The surface this nanobody covers on a thioredoxin-dependent peroxiredoxin from Thermoproteaceae is a patchwork of loops, helix and strand, with hydrophobic side chains lying near charged ones.

Target sequence: MVREGELAPDFEAVAHDGSRVRLSDLRGKWVVLYFFPKAFTPGCTREARSFSAEWGEFRKMGVEVMGVSRDDPATLARFAEAEGAGFKFISDQDGSVAKAYGVLGMLGMADRVTFVIDPEGKVAGVVKGFSVRPDQHPEAALRVVTQRARQQ

Starting binder: EVQLVESGGGLVQPGGSLRLSCAASGFTLSSIYGIGWVRRAPGKGEELVAYLNRLKGTTDYADSVKGRFTISADISKNTAYLQMNSLRVEDTAVYYCAKAFGDIPWDFDHWGQGTLVTVSS

This is the structural model for those sequences.
Amino acid sequence: MVREGELAPDFEAVAHDGSRVRLSDLRGKWVVLYFFPKAFTPGCTREARSFSAEWGEFRKMGVEVMGVSRDDPATLARFAEAEGAGFKFISDQDGSVAKAYGVLGMLGMADRVTFVIDPEGKVAGVVKGFSVRPDQHPEAALRVVTQRARQQ
Amino acid sequence: EVQLVESGGGLVQPGGSLRLSCAASGFTLSSIYGIGWVRRAPGKGEELVAYLNRLKGTTDYADSVKGRFTISADISKNTAYLQMNSLRVEDTAVYYCAKAFGDIPWDFDHWGQGTLVTVSS
Repeated sequence: MVREGELAPDFEAVAHDGSRVRLSDLRGKWVVLYFFPKAFTPGCTREARSFSAEWGEFRKMGVEVMGVSRDDPATLARFAEAEGAGFKFISDQDGSVAKAYGVLGMLGMADRVTFVIDPEGKVAGVVKGFSVRPDQHPEAALRVVTQRARQQ
Repeated sequence: EVQLVESGGGLVQPGGSLRLSCAASGFTLSSIYGIGWVRRAPGKGEELVAYLNRLKGTTDYADSVKGRFTISADISKNTAYLQMNSLRVEDTAVYYCAKAFGDIPWDFDHWGQGTLVTVSS
């Protein structure tokens, strides 16, 4: 698994809205990249809803938020609409992004792991583990951003 | 009150076996989505090592334990088990039993206090 202090693996993928996203194009911005197992499951729904509720705070700070799963773009588009997400979902159908981050887990699904990536593209924090509820990932990620931005 | 109580940990030599038990109370194993075993090694890694999907009757394992560990459940005793064979020093950890609230890994809402497994020669 990618560790704090390492360069986040670059990728290019299709988002739920049909746009293309390349991580390296986001240099200069903080990025919250959250992996989740599967759209429309209870934990993933709580997580997406919580990120949507916090979206205003991320936007004020100029932070990009992106969710990643192996669902296809059409499924993720329905999920984004259902949960009121203003951020992008990345369709990682072949699992290559999850594999590059070392989070491709059981049942061939991405593990629930959130990476906080600094403006230079380095991982500044990792939120993971079953003791962190799905709905706690946004506030934990935001805390990393605020703490690390203050330390520069 | 939902409770999970792990037992069966201890000190074992490399190559040995242990069977962990997870006694459930406050709910029945027949009424839940599934049960997982999570381990936390010294130095704070968390790893889901085994998952039993109770509704589908399927199991899955981390690559690190495939072929050595077996998860099972006895509905009549309301107890889940982790049979651990061919133990290695790297398996040293506190093992937690976790109750699923969804049918995918990592969707757990309750877990026990854990039981320590030490593999040392």

Numbering runs sequentially along each chain, not by an antibody scheme. All structures and effects on binding here come from computer prediction, not from experiments. Each round changes the template, meaning the best binder so far.

## Round 1: Ala50 and Asp107

What happens with glycine in place of Ala50 and arginine in place of Asp107? Framework Ala50 grazes target Met106, while Asp107, in CDR3, hydrogen-bonds to the target's Gly43 backbone and forms a salt bridge with its Arg112.

Predicted binding is far weaker, and no reliable pose emerges. Repulsion between the new arginine and target Arg112 is a plausible cause.

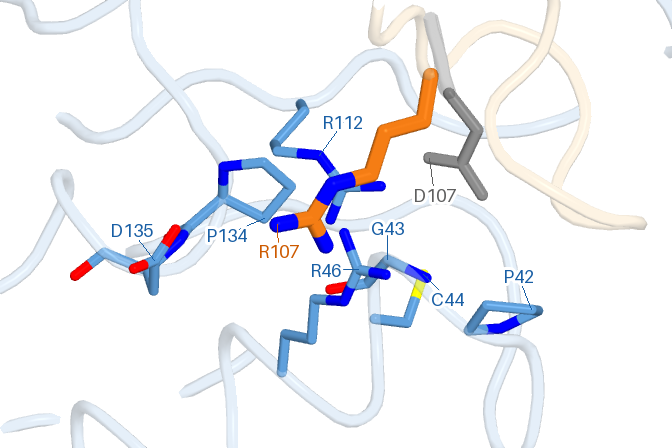
Arginine (orange) in place of Asp107 (gray), overlaid on the template's pose near target Gly43, Arg46 and Arg112 (blue). Throughout, dashed lines are the polar contacts of just the one model drawn; the text follows the consensus of the predictions, so the two can differ.

## Round 2: Ala50 and Pro105

What about methionine in place of Ala50, with tryptophan in place of Pro105? The alanine brushes target Met106, and the CDR3 proline rests against target Met106 and Leu107.

The pair is predicted to be very damaging. There is no dependable pose to inspect, but losing proline's rigid ring may reshape the loop.

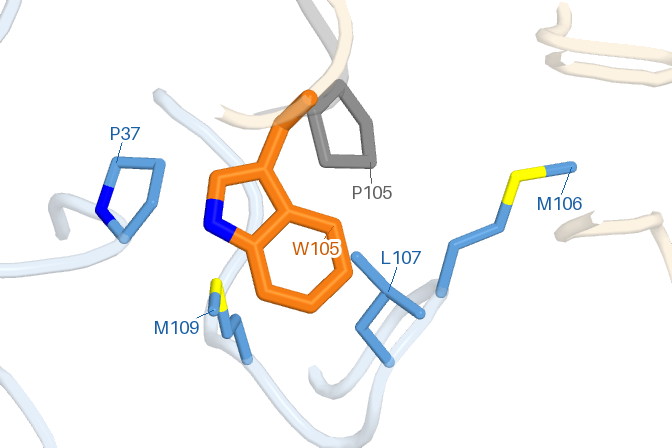
Tryptophan in place of Pro105, overlaid on the template's pose near target Met106 and Leu107.

## Round 3: Lys56 and Phe101

What follows from serine in place of Lys56 and glutamate in place of Phe101? The CDR2 lysine has no lasting contact, while the CDR3 phenylalanine lies against target Pro42, Gly43 and Arg46.

This variant outperforms in silico and becomes the template. Glu101 still touches target Pro42 and forms a salt bridge with target Arg46; binder Tyr51 and Ile104 also reach target Leu107 and Lys38, respectively. Charge pairing is the likelier explanation, since Ser56 makes no steady contact, but neither change is tested alone.

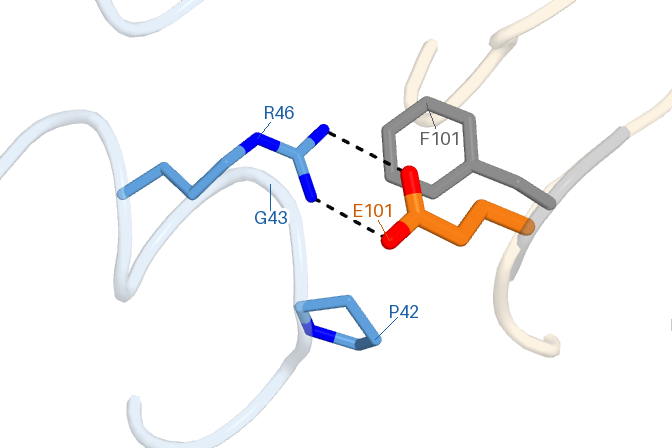
Glutamate in place of Phe101, with target Pro42, Gly43 and Arg46.

## Round 4: Gly102 and Asp107

How does CDR3 take methionine in place of Gly102 and glutamate in place of Asp107? The glycine skims target Pro42, and the aspartate hydrogen-bonds to the target's Gly43 backbone.

This is expected to be a much weaker binder. Met102 meets target Pro42, and Glu107 keeps the hydrogen bond while pairing with target Arg112. Yet other binder residues lose contacts with target Leu107, Pro42 and Lys38, perhaps because the longer side chains unsettle the fit.

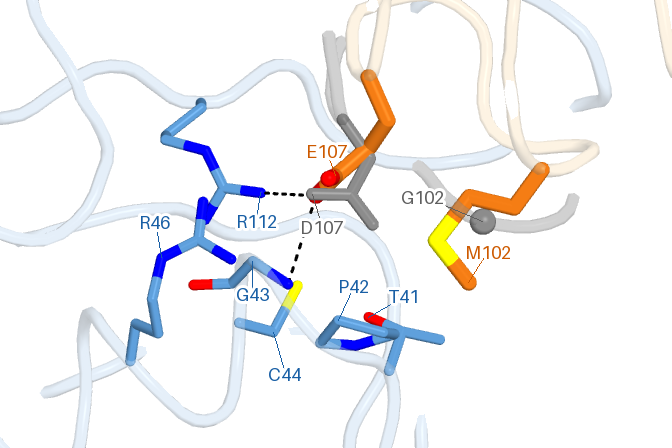
Glutamate in place of Asp107 and methionine in place of Gly102, with target Pro42, Gly43 and Arg112.

## Round 5: Thr58 and Trp106

What does isoleucine do in place of both Thr58 and Trp106? The CDR2 threonine grazes target Leu107. The CDR3 tryptophan contacts target Asp111 and Phe130, with a hydrogen bond to that aspartate and a backbone one to target Arg112.

Predicted binding is stronger, and both changes enter the template. Ile58 remains marginal, while Ile106 settles against target Pro37, Asp111 and Arg112. A compact hydrophobic side chain may fit well enough here to offset the lost hydrogen bonds.

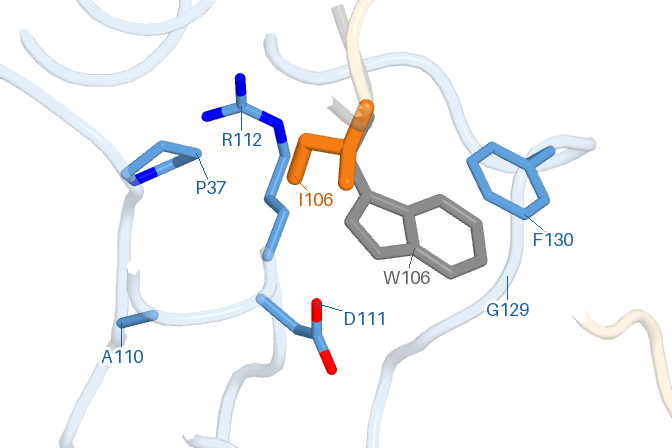
Isoleucine in place of Trp106, with target Pro37, Asp111, Arg112 and Phe130.

## Round 6: Ile104 and Ile106

And phenylalanine in place of Ile104, with asparagine in place of Ile106? Both CDR3 isoleucines touch target Pro37; the first also meets the target's Lys38, Thr41 and Met109, the second its Asp111 and Arg112.

The variant underperforms in silico. Phe104 retains only target Thr41 and Met109, and Asn106 only target Pro37, suggesting that a flat ring and a polar amide fill this space less well.

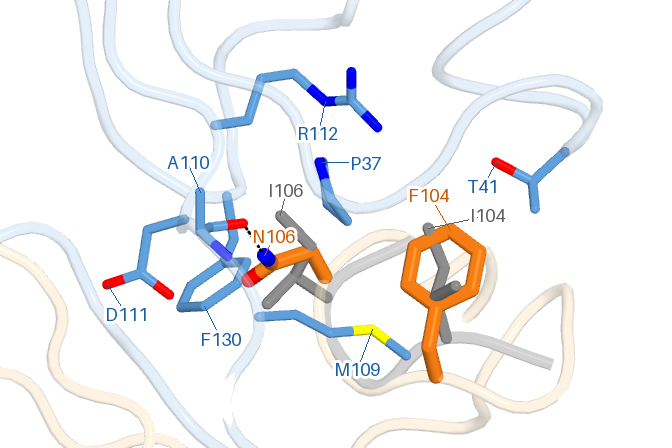
Phenylalanine in place of Ile104 and asparagine in place of Ile106, with target Pro37, Thr41 and Met109.

## Round 7: Tyr51 and Phe108

What comes of arginine in place of both Tyr51 and Phe108? These rings, in CDR2 and CDR3, lean on target Leu107 and Phe130, respectively.

The changes are predicted to be severely damaging, and the binder cannot be placed with confidence. Hydrophobic partners probably offer little compensation for pulling a charge out of water.

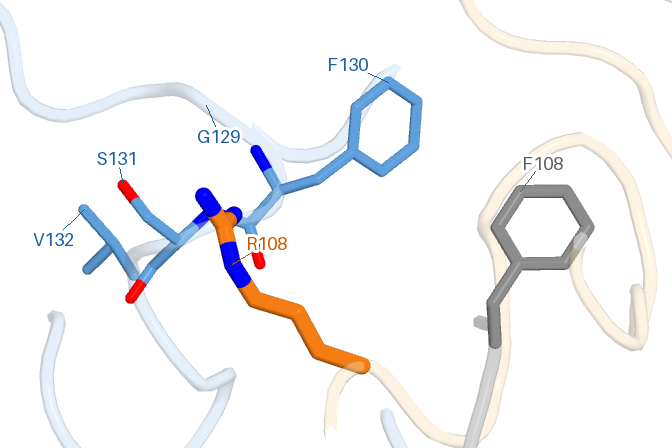
Arginine in place of Phe108, overlaid on the template's pose near target Gly129 and Phe130.

## Round 8: Ile104 and Ile106 again

What if phenylalanine in place of Ile104 comes with aspartate in place of Ile106? As before, the isoleucines share target Pro37, with the first reaching target Met109 and the second target Arg112.

Predicted binding is much weaker. Phe104 contacts target Lys38, Thr41, Leu107 and Met109. Asp106 gains a salt bridge to target Arg112 as binder Asp107 loses its own, pairing instead with target Arg46. Competition between neighbouring acids may explain why aspartate fares worse than round 6's asparagine.

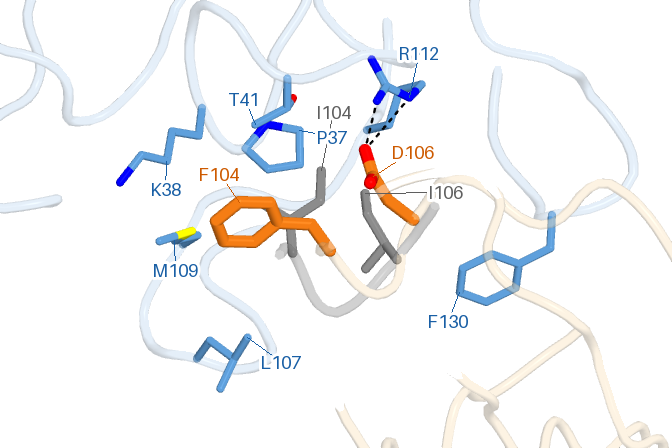
Phenylalanine in place of Ile104 and aspartate in place of Ile106, with target Pro37, Met109 and Arg112.

## Round 9: Pro105 and Phe108

How does methionine fare in place of both Pro105 and Phe108? The proline sits on target Met106 and Leu107, the phenylalanine on target Phe130.

The design greatly underperforms in silico. Met108 keeps its partner, but the pose shifts: Met105 moves to target Gly43, and binder Ile104 leaves target Pro37, Lys38 and Thr41. Proline may be what holds this loop in register.

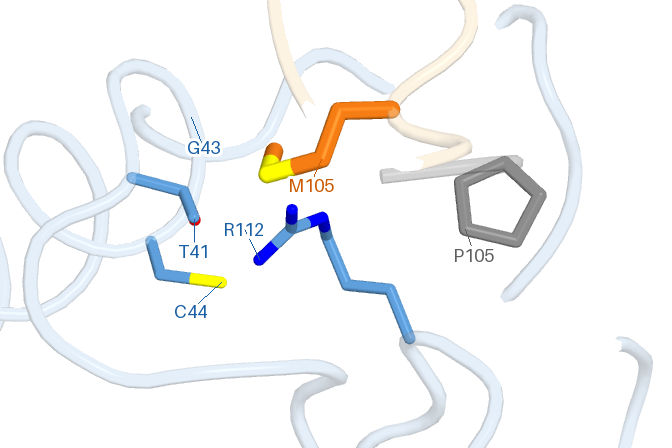
Methionine in place of Pro105, with the old binder overlaid on the new pose near target Thr41 and Gly43.

## Round 10: Ile106 and Asp107

What of methionine in place of Ile106 and threonine in place of Asp107? The isoleucine touches target Pro37, Asp111 and Arg112; the aspartate bonds to that arginine and the target's Gly43 backbone.

A far weaker binder is expected. Met106 trades target Arg112 for target Phe130, Thr107 offers the arginine only a hydrogen bond, and contacts with target Met106 and Leu107 thin out. The missing charge pair likely contributes.

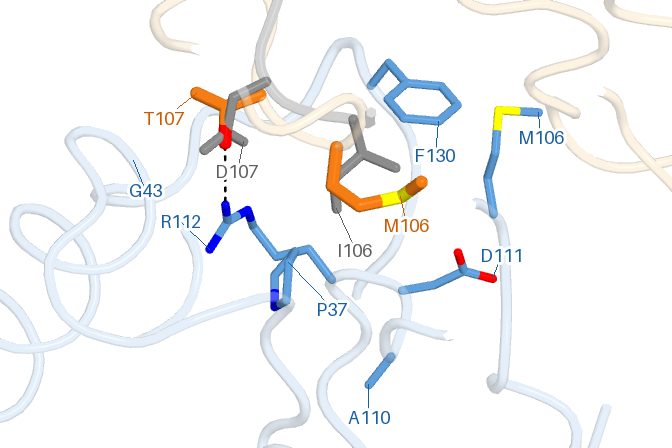
Methionine in place of Ile106 and threonine in place of Asp107, with target Pro37, Arg112 and Phe130.

## Round 11: Thr28 and Ala50

Where does serine in place of Thr28, with tyrosine in place of Ala50, lead? The CDR1 threonine has no steady partner, and the alanine just reaches target Met106.

The pair is predicted to be advantageous and joins the template. Neither new residue adds a contact. Elsewhere, binder Ile58 and Ile104 gain target Leu107 as binder Tyr51 loses it, Ile104 leaves target Pro37 and Lys38, and binder Ile106 gains target Thr41. These exchanges do not clearly explain the result.

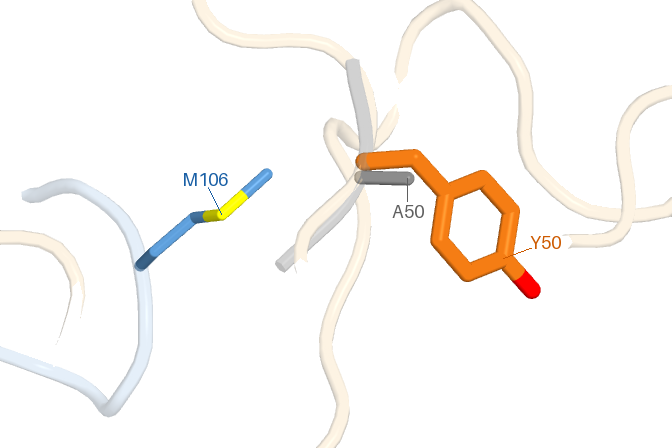
Tyrosine in place of Ala50, with target Met106.

## Round 12: Tyr50 and Tyr51

What results from glutamate in place of Tyr50 and histidine in place of Tyr51? Both tyrosines lightly touch target Met106.

Predicted binding is far weaker, with no trustworthy pose. A charge may be poorly suited to this hydrophobic neighbourhood, though no contacts are available to confirm it.

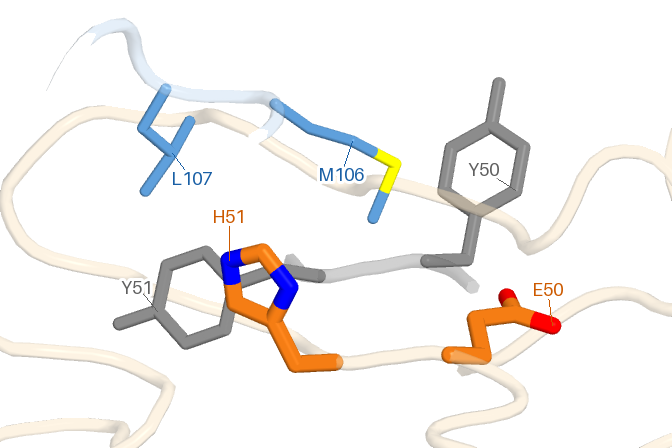
Glutamate in place of Tyr50 and histidine in place of Tyr51, with target Met106 and Leu107.

## Round 13: Thr59 and Phe108

How about serine in place of Thr59 and valine in place of Phe108? The CDR2 threonine skims target Leu107, while the phenylalanine presses on target Phe130.

The changes are predicted to be highly damaging. Ser59 stays peripheral, but Val108 scarcely reaches target Phe130, which binder Leu48 also loses. Contacts with target Leu107 and Thr41 slip too. Valine is probably too short to complete the hydrophobic cluster.

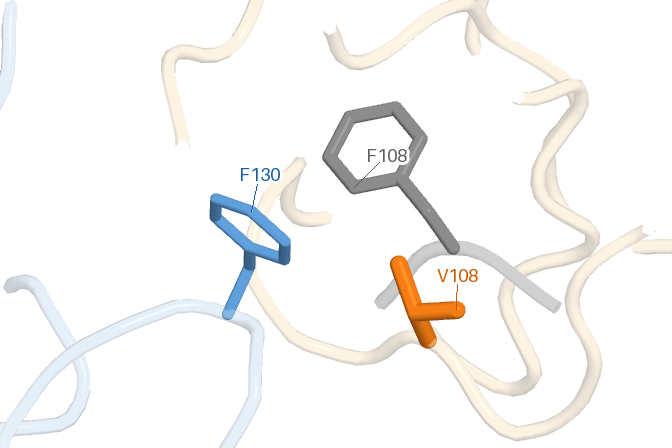
Valine in place of Phe108, with target Phe130.

## Round 14: Tyr51 and Pro105

What happens with tryptophan in place of Tyr51 and tyrosine in place of Pro105? Tyr51 brushes target Met106, and the proline covers target Met106 and Leu107.

This variant underperforms by a wide margin in silico, and its placement is uncertain. The outcome fits a shaping role for proline, although the tryptophan may contribute.

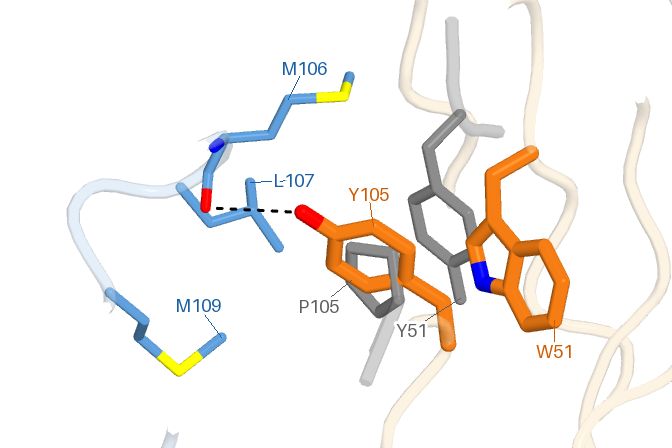
Tyrosine in place of Pro105 and tryptophan in place of Tyr51, with target Met106, Leu107 and Met109.

## Round 15: Tyr51 and Pro105 again

At the same sites beside target Met106, what about methionine in place of Tyr51 and valine in place of Pro105?

This too is expected to be a much weaker binder. Met51 holds no contact, and Val105 moves to target Pro37, Thr41 and Met109. Despite new hydrogen bonds to target Ser131, binder Asp60 and Ile104 release target Leu107. Even a small substitute apparently cannot reproduce proline's geometry.

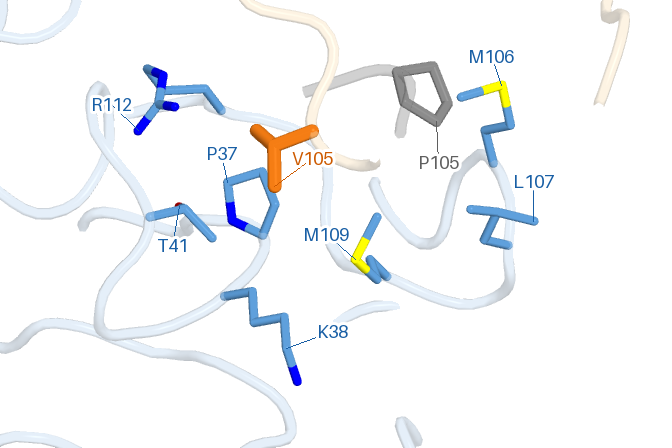
Valine in place of Pro105, with target Pro37, Thr41, Leu107 and Met109.

## Round 16: Glu101 and Ile106

What follows from tryptophan in place of Glu101 and phenylalanine in place of Ile106? The glutamate pairs with target Arg46, and the isoleucine now touches target Pro37, Thr41 and Met109.

Predicted binding is much weaker. Trp101 lies on target Pro42 and Gly43, Phe106 on target Pro37 and Asp111, and binder Ile104 and Pro105 lose target Leu107 and Met106, respectively. The lost salt bridge and added bulk may both matter.

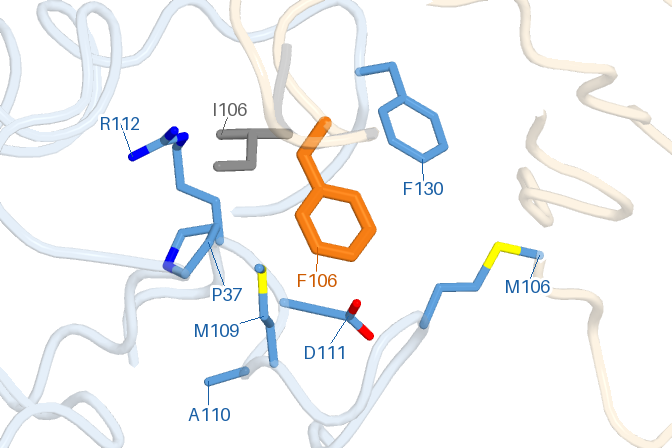
Phenylalanine in place of Ile106, with target Pro37, Met109 and Asp111.

## What this surface asks of a binder

The best design is the template from round 11: EVQLVESGGGLVQPGGSLRLSCAASGFSLSSIYGIGWVRRAPGKGEELVYYLNRLSGITDYADSVKGRFTISADISKNTAYLQMNSLRVEDTAVYYCAKAEGDIPIDFDHWGQGTLVTVSS

It carries Ser28, Tyr50, Ser56, Ile58, Glu101 and Ile106, and is expected to be a far stronger binder than the starting design, with moderate confidence in the modelled interface.

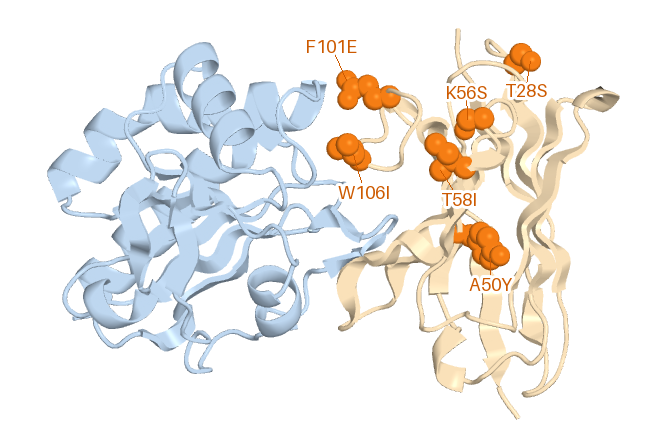
The final complex, with the target pale blue, the binder pale orange and side chains that differ from the start as orange spheres.

Because the changes come in pairs, single-position lessons are inferences. The predictions favor acids facing the target's arginines: glutamate at binder position 101 for Arg46, and aspartate at 107 for Arg112. Between them, they favor the binder's compact Ile104, Pro105 and Ile106 over target Pro37, Thr41, Met106, Leu107 and Met109.

Target Phe130 appears to want a large hydrophobic partner, binder Phe108, supported by framework Val38, Leu48 and Trp111. Binder Glu46 and Asp60 hydrogen-bond to the target backbone at Phe130 and Leu107, respectively, and tyrosines are favored at binder positions 50 and 51 despite little direct contact.

In the binder, the predictions argue against replacing Pro105 or Asp107, putting aromatic rings at 101, 104 or 106, making 106 polar, shrinking 108, or bringing charge to 50, 51 or 108.